User: The target is a peroxiredoxin from Alphaproteobacteria.

Target sequence: MAVDTDTQLRTVEHLTGRDLPPLILPATNGQNVFCTDLAGWSVFYFYPRTSPPNAMPIEGWNEIPGARGCTPQSCGFRDHFEDLKSAGATAVFGVSAQDTDYQREAVDRLRLPFPLISDTGMLFHRTLGLPVFTAAGLTLYGRVTLVTFGNSIKQVFDPVSDPAGNAQTVLAHLKTQQQE

Starting nanobody, numbered sequentially along the chain: EVQLVESGGGLVQPGGSLRLSCAASGRTSSINSEAWFRQAPGQEREFVAGILELLGETLYADSVRGRFTNSRDNSKNTLYLQMNSLRAEDTAVYYCAAIDYIAVLDPNSEKLFAYWGQGTLVTVSS

This is the structural model for those sequences.
């Protein structure tokens, strides 16, 4: 469900320092992700919805702020994946509200070296208050990126105003953690 | 480790009521999803009701909606299933189940549950 803008904006920056909720969610690599069992640095980039080639366009999509950019964001994380790992990331996940079958199309087409997590129940939104919006009857995640160590949220990127550059921003952040 | 023990099963007439209890012990503070399943003789086990305690959400199978109420007493680590307006087709062994994680619960969620009770028999018969 779309949230009130006042409610949506109140808590996102305060997520730094909180723990990830104990979610279990399916992913495109055929495994479930246990969000509190991850070790080391993990990146969770939330995105609204990829559009397969030849799919019918969602009416009004281009007019919704932040809706576009899922492909360039994912490609950015793909292209910088080895750099992210060298900077200490042990996991990268894209997260959206579509089911795993839908997401697998994007993994295959874009050759993503990391899995996408399916959150059809909006569990991240319901437990952490992450922003959502409604388009064509669909409830979709707004574009936010979380960087975690273990289950602790260490950095929140919101808004992600440059989806194509998001991976580089995360990479820069991880490099500062290596120097500490 | 979590251990679950059901109680409250028995013989009841059609239209009657029964309350099942599921007492949890062990590392119960880690439980985030709880559910009741049932299995009639010769049938597959089926989802009855579920609770996502941290989200305050209670889910019911269509066959029991409006007749069964699922609830929890956190001070006793006990899950309850209040069964009203019982019918012959409600006859089954009832199981409680739990998992450490918050998950999307639906009729196919059985495989996600790590902890299971031994079951308690409910017989609805004239």
């Amino acid at each position: 469900m779309a949230v009130d803008t006042d409610t949506q904006l109140r808590t996102v920056e305060h997520l730094t320092g909180r723990d990830l909720p104990p979610l279990i969610l399916p992913a495109t690599n055929g495994q479930n992700v246990f969000c509190t069992d991850l070790a080391g640095w993990s990146v969770f980039y939330f995105y609204p919805r990829t559009s397969p080639p030849n799919a019918m366009p969602i009416e009004g999509w281009n007019e919704i702020p932040g809706a576009r950019g899922c492909t360039p964001q994912s490609c950015g994380f793909r292209d910088h994946f080895e750099d992210l790992k060298s900077a200490g990331a042990t996991a990268v996940f894209g997260v959206s509200a579509q089911d795993t079958d839908y997401q697998r199309e994007a993994v295959d087409r874009l050759r993503l070296p990391f899995p996408l997590i399916s959150d059809t129940g909006m569990l991240f939104h319901r437990t952490l208050g992450l922003p959502v919006f409604t388009a064509a009857g669909l409830t979709l995640y707004g574009r936010v990126t979380l960087v975690t160590f273990g289950n602790s949220i260490k950095q929140v990127f919101d808004p992600v105003s440059d989806p194509a550059g998001n991976a580089q921003t995360v990479l820069a952040h991880l490099k500062t953690q290596q120097q500490e | 480790e979590v251990q679950l023990v059901e109680s409250g099963g028995g013989l009841v007439q059609p239209g009657g009521s029964l309350r099942l209890s599921c007492a949890a012990s062990g590392r119960t503070s880690s439980i985030n999803s709880e559910a009741w399943f049932r299995q009639a003789p010769g049938q597959e086990r089926e989802f009855v009701a579920g609770i996502l305690e941290l989200l305050g959400e209670t889910l019911y199978a269509d066959s029991v909606r409006g007749r069964f109420t699922n609830s929890r007493d956190n001070s006793k680590n006990t899950l309850y299933l209040q069964m009203n307006s019982l019918r012959a087709e409600d006859t089954a062994v009832y199981y409680c189940a739990a998992i450490d994680y918050i998950a999307v619960l639906d009729p196919n969620s059985e495989k996600l549950f790590a902890y299971w009770g031994q079951g308690t028999l409910v017989t609805v018969s004239s």

Model: All structures here are computed, and whether a mutation helps or hurts binding is a prediction that no measurement has confirmed.

User: What does the first trial, threonine in place of the binder's Leu55, do?

Model: It is predicted to weaken binding. Leu55, in CDR2, rests against Arg126 on a target helix, and the threonine variant cannot be placed reliably. A shorter, more polar side chain probably covers arginine's hydrocarbon stem less well. The starting design remains the incumbent.

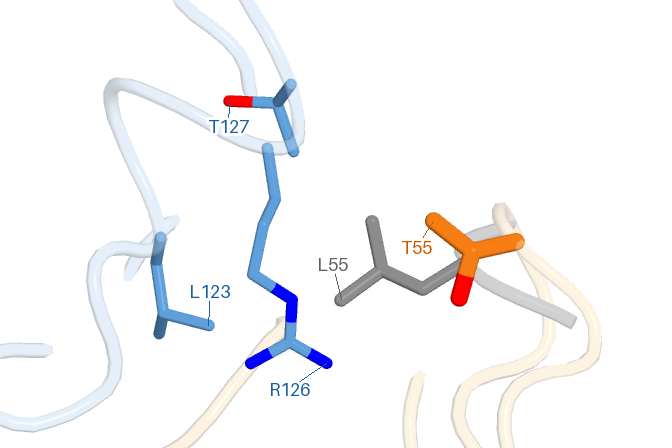
Threonine (orange) in place of Leu55 (gray), with the target's Leu123, Arg126 and Thr127 in blue. Only one of the repeated predictions is pictured each time, with dashes for its possible hydrogen bonds; the text follows the consensus of the predictions, so the two can differ.

User: What about aspartate in place of Glu57, with threonine in place of Tyr101?

Model: The pair ranks lower and is dropped. Glu57 in CDR2 forms a salt bridge with the target's Arg126. Tyr101 in CDR3 lies against the target's Pro22, Leu23, Ile24 and Phe34 and hydrogen-bonds to Asp37. Both replacements have less reach, but the variant's position is uncertain and either could be responsible.

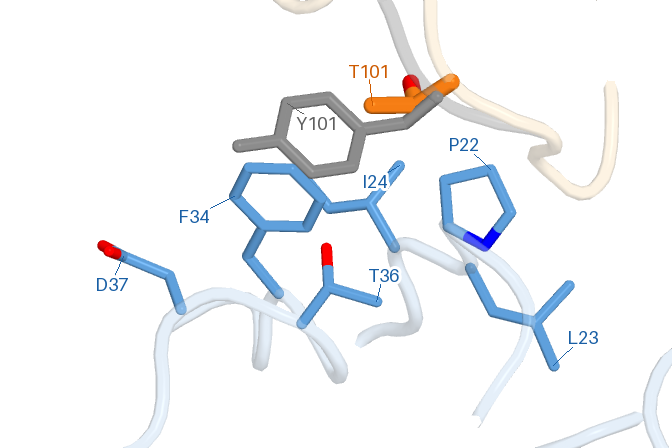
Threonine in place of Tyr101, with target residues including Pro22, Phe34 and Asp37.

User: And threonine in place of Ile102, with isoleucine in place of Leu112?

Model: Predicted affinity falls sharply, with no dependable binding geometry. Ile102 makes backbone-to-backbone hydrogen bonds with the target's Pro22 and Ile24, while its side chain meets Pro22, Leu23 and Leu123. Leu112, also in CDR3, only grazes the target's Ile24 and Asn32. A hydroxyl in the greasy site around 102 is the likelier cause, though this trial cannot separate the mutations.

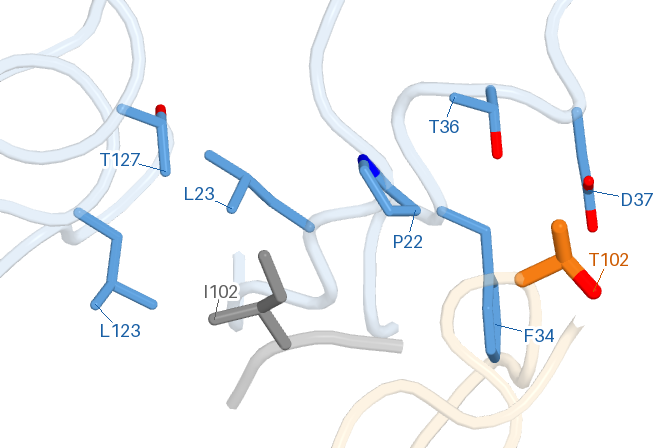
Threonine in place of Ile102, overlaid on the earlier pose near the target's Pro22, Leu23 and Leu123.

User: How does leucine in place of Ala103 fare?

Model: It is predicted to be beneficial, and this design becomes the incumbent. Both side chains merely brush the target's Ile24 and Leu123, and the binder's Tyr101 stops packing against Leu23, so the contacts do not explain the gain.

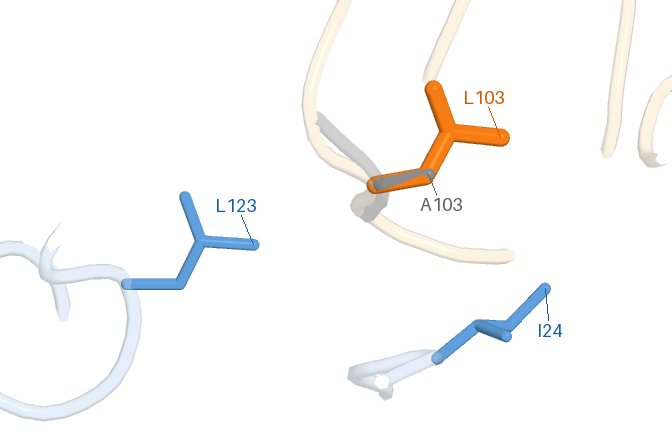
Leucine in place of Ala103, beside the target's Ile24 and Leu123.

User: Next door, what about leucine in place of Val104?

Model: That ranks far worse, so valine stays. Val104 sits against Leu123 of the target helix, while the leucine variant has no trustworthy placement. Leucine is just as nonpolar but branches farther from the backbone, so its shape may be the difficulty.

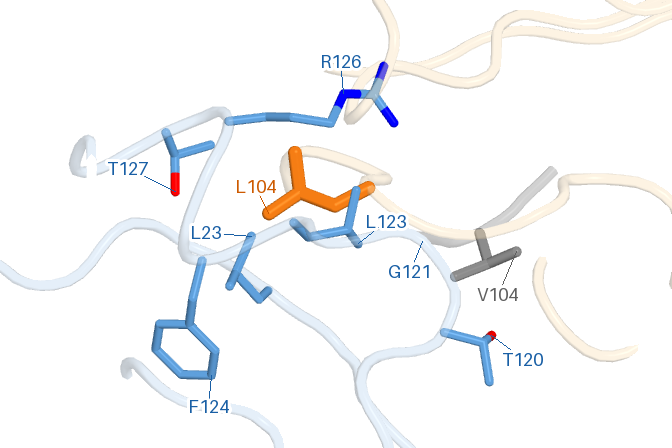
Leucine in place of Val104, overlaid on the earlier pose near the target's Gly121, Leu123 and Arg126.

User: What happens with arginine in place of Tyr101 and valine in place of Ile102?

Model: Together they are predicted to weaken binding greatly, and the model cannot settle on a complex. Arginine could in principle pair with the target's Asp37, but it lacks the ring that tyrosine lays on Pro22, Ile24 and Phe34. Valine also trims the side chain facing Leu23 and Leu123, so neither mutation can be singled out.

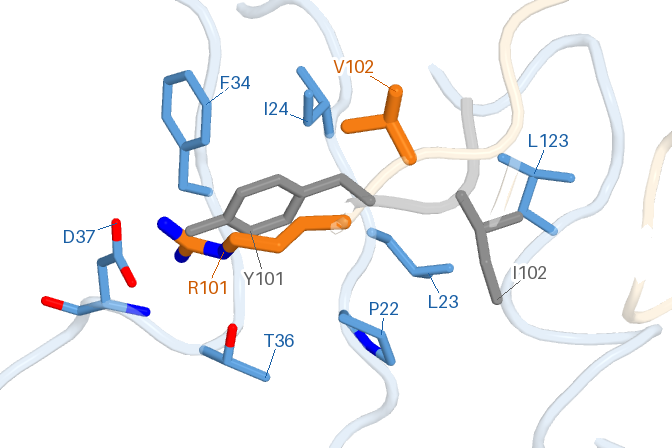
Arginine in place of Tyr101 and valine in place of Ile102, overlaid on the earlier pose near the target's Pro22, Phe34 and Asp37.

User: And serine in place of Tyr101, again with valine in place of Ile102?

Model: This pair ranks much lower than the incumbent, and its docking is unclear. Serine retains a hydroxyl but is probably too short to reach the target's Asp37 or cover Phe34. The shared valine still confounds the comparison.

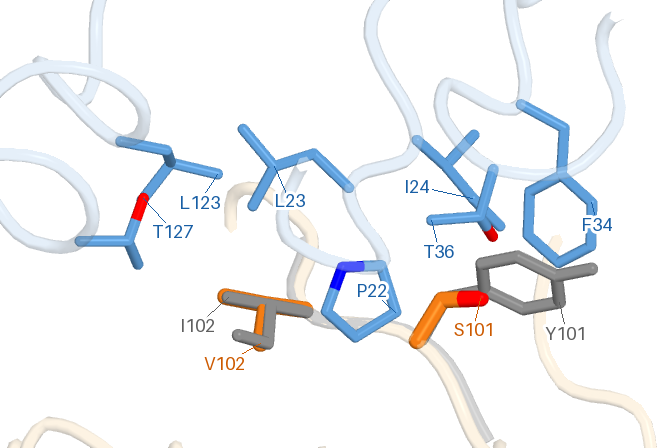
Serine in place of Tyr101 and valine in place of Ile102, with the target's Pro22, Ile24, Phe34 and Leu123.

User: What does leucine in place of Ile99 do?

Model: It is predicted to be neutral and is not kept. This CDR3 position goes from skimming the target's Ile24 to packing against it, yet the closer hydrophobic contact brings no evident advantage.

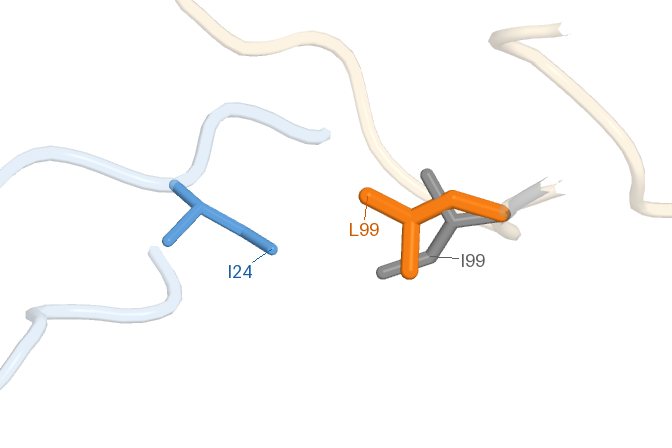
Leucine in place of Ile99, next to the target's Ile24.

User: How about serine in place of Ile102, alone?

Model: Predicted affinity falls steeply, and no reliable complex emerges. Serine has the same backbone groups for bonding to the target's Pro22 and Ile24, but little to offer Leu23 and Leu123. Nonpolar packing therefore seems necessary here, which also fits the earlier threonine result.

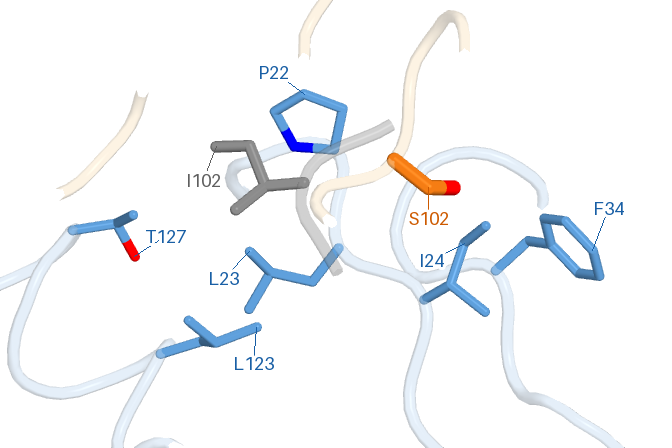
Serine in place of Ile102, overlaid on the earlier pose near the target's Pro22, Leu23 and Leu123.

User: And glutamine in place of Glu57?

Model: The mutation is predicted to be strongly deleterious, leaving the binder's position in doubt. Glutamine has glutamate's length without its charge, so it cannot form the salt bridge to the target's Arg126. That points to the charge as important.

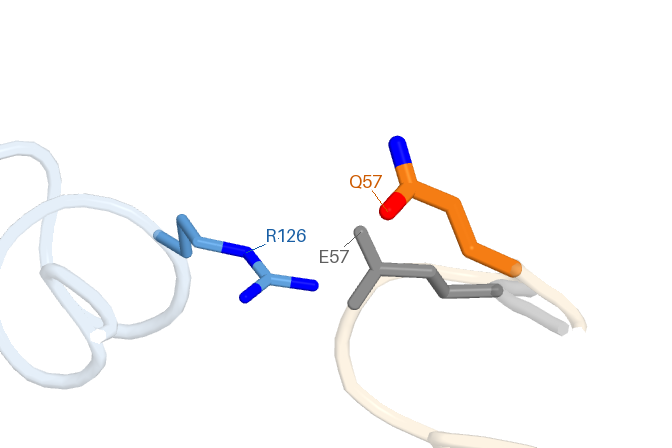
Glutamine in place of Glu57, overlaid on the earlier pose beside the target's Arg126.

User: What about isoleucine in place of Val104?

Model: It ranks about level with the incumbent, which stays. Isoleucine keeps the contact with the target's Leu123 and adds Leu25 and Gly121, while the binder's Ile102 loses its packing on Pro22. Valine and isoleucine both branch at the beta carbon, which may be why they suit this spot better than leucine.

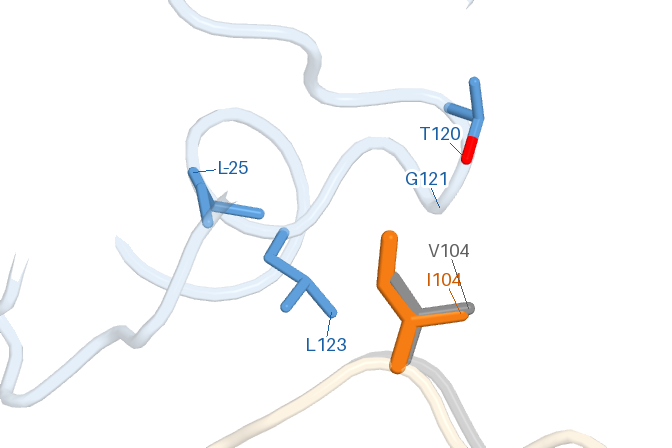
Isoleucine in place of Val104, with the target's Leu25, Gly121 and Leu123.

User: What comes of asparagine in place of both Asp100 and Pro107?

Model: The pair is predicted to strengthen binding, and both mutations join the incumbent. Position 100 only brushes the target's Pro22 before and after, and 107 has no lasting contact either way. Removing a charge or a proline could alter the CDR3 loop, but the contacts offer no explanation and neither mutation is tested alone.

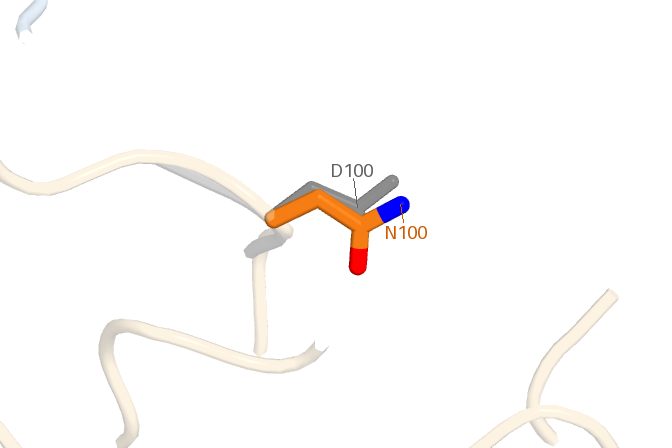
Asparagine in place of Asp100, with no target residue close enough to draw.

User: And tyrosine in place of Ile99, with asparagine in place of Tyr101?

Model: This ranks far lower, without a credible pose. Ile99 has only a light contact with the target's Ile24, whereas Tyr101 lies against Pro22, Ile24, Phe34 and Asp37, hydrogen-bonding to the last. Losing that ring is a plausible cause, although a bulky tyrosine at 99 might also crowd the loop.

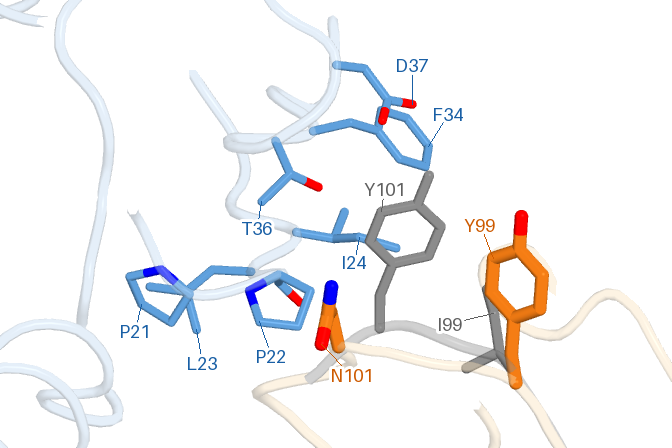
Tyrosine in place of Ile99 and asparagine in place of Tyr101, overlaid on the earlier pose near the target's Ile24, Phe34 and Asp37.

User: What does lysine in place of Leu52 do?

Model: A large fall in affinity is predicted, and the variant's placement is uncertain. Leu52 in CDR2 makes only glancing contact with the target's Arg126. Lysine would bring a positive charge near that arginine, possibly repelling it or competing for the binder's Glu57.

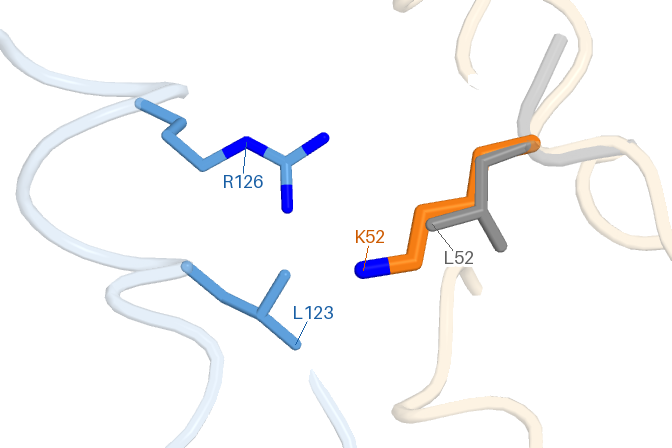
Lysine in place of Leu52, overlaid on the earlier pose near the target's Leu123 and Arg126.

User: How about leucine in place of Ile99, with valine in place of Ile102?

Model: This combination ranks higher and becomes the incumbent. Leu99 just skims the target's Ile24. Val102 keeps the backbone hydrogen bonds to Pro22 and Ile24 and the packing on Leu23 and Leu123, giving up the packing on Pro22. The contacts do not account for the gain, and Leu99's earlier neutral result only hints that valine contributes. Valine is evidently tolerated, so the earlier pairs containing it probably suffered from replacing Tyr101.

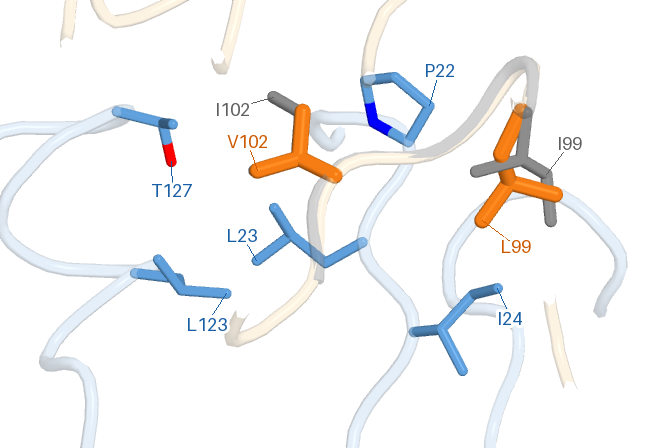
Leucine in place of Ile99 and valine in place of Ile102, with the target's Pro22, Leu23, Ile24 and Leu123.

User: And leucine in place of Glu53?

Model: Predicted affinity rises, and the mutation is kept. Neither residue at this CDR2 position touches the target consistently, and the binder's Leu112 loses packing against the target's Asn32. The benefit may be indirect, as the contacts do not reveal its source.

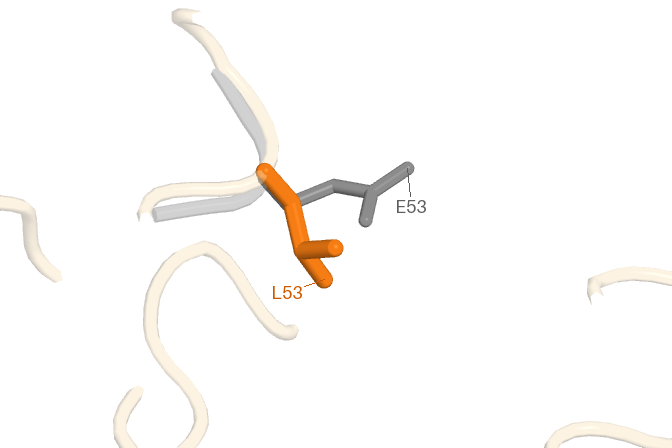
Leucine in place of Glu53, with no target residue near enough to show.

User: Which design is best overall?

Model: The one from that last trial, which ranks far better than the start and has a confidently predicted interface. It carries Leu53, Leu99, Asn100, Val102, Leu103 and Asn107.

Final sequence: EVQLVESGGGLVQPGGSLRLSCAASGRTSSINSEAWFRQAPGQEREFVAGILLLLGETLYADSVRGRFTNSRDNSKNTLYLQMNSLRAEDTAVYYCAALNYVLVLDNNSEKLFAYWGQGTLVTVSS

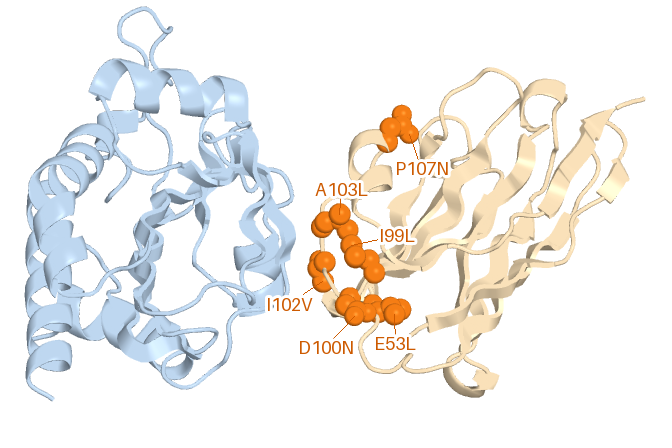
The final complex, with the target pale blue, the binder pale orange and side chains that differ from the start as orange spheres.

User: What does this target want from a binder?

Model: The predictions favor a CDR3 that pairs its backbone with the target's Pro22 and Ile24. Binder position 102 needs a nonpolar side chain, valine or isoleucine, against the target's Leu23 and Leu123. Tyrosine at 101 covers the target's Pro22, Ile24 and Phe34 and hydrogen-bonds to Asp37. Every variant replacing it ranks lower, though always alongside another mutation. Position 104 is not a main contact in the final model, but prefers valine or isoleucine to leucine.

In CDR2, the predictions favor negatively charged Glu57 opposite the target's Arg126, and Leu55 against Arg126 and Thr127. The binder's Leu54 also rests on Thr127, but is never varied. The predicted gains come from mutations at the edge of the interface or a modest trim at 102, with these anchors preserved. The changes to avoid are small polar residues at 55, 101 or 102, loss of the charge at 57, and lysine at 52, close to the target's arginine.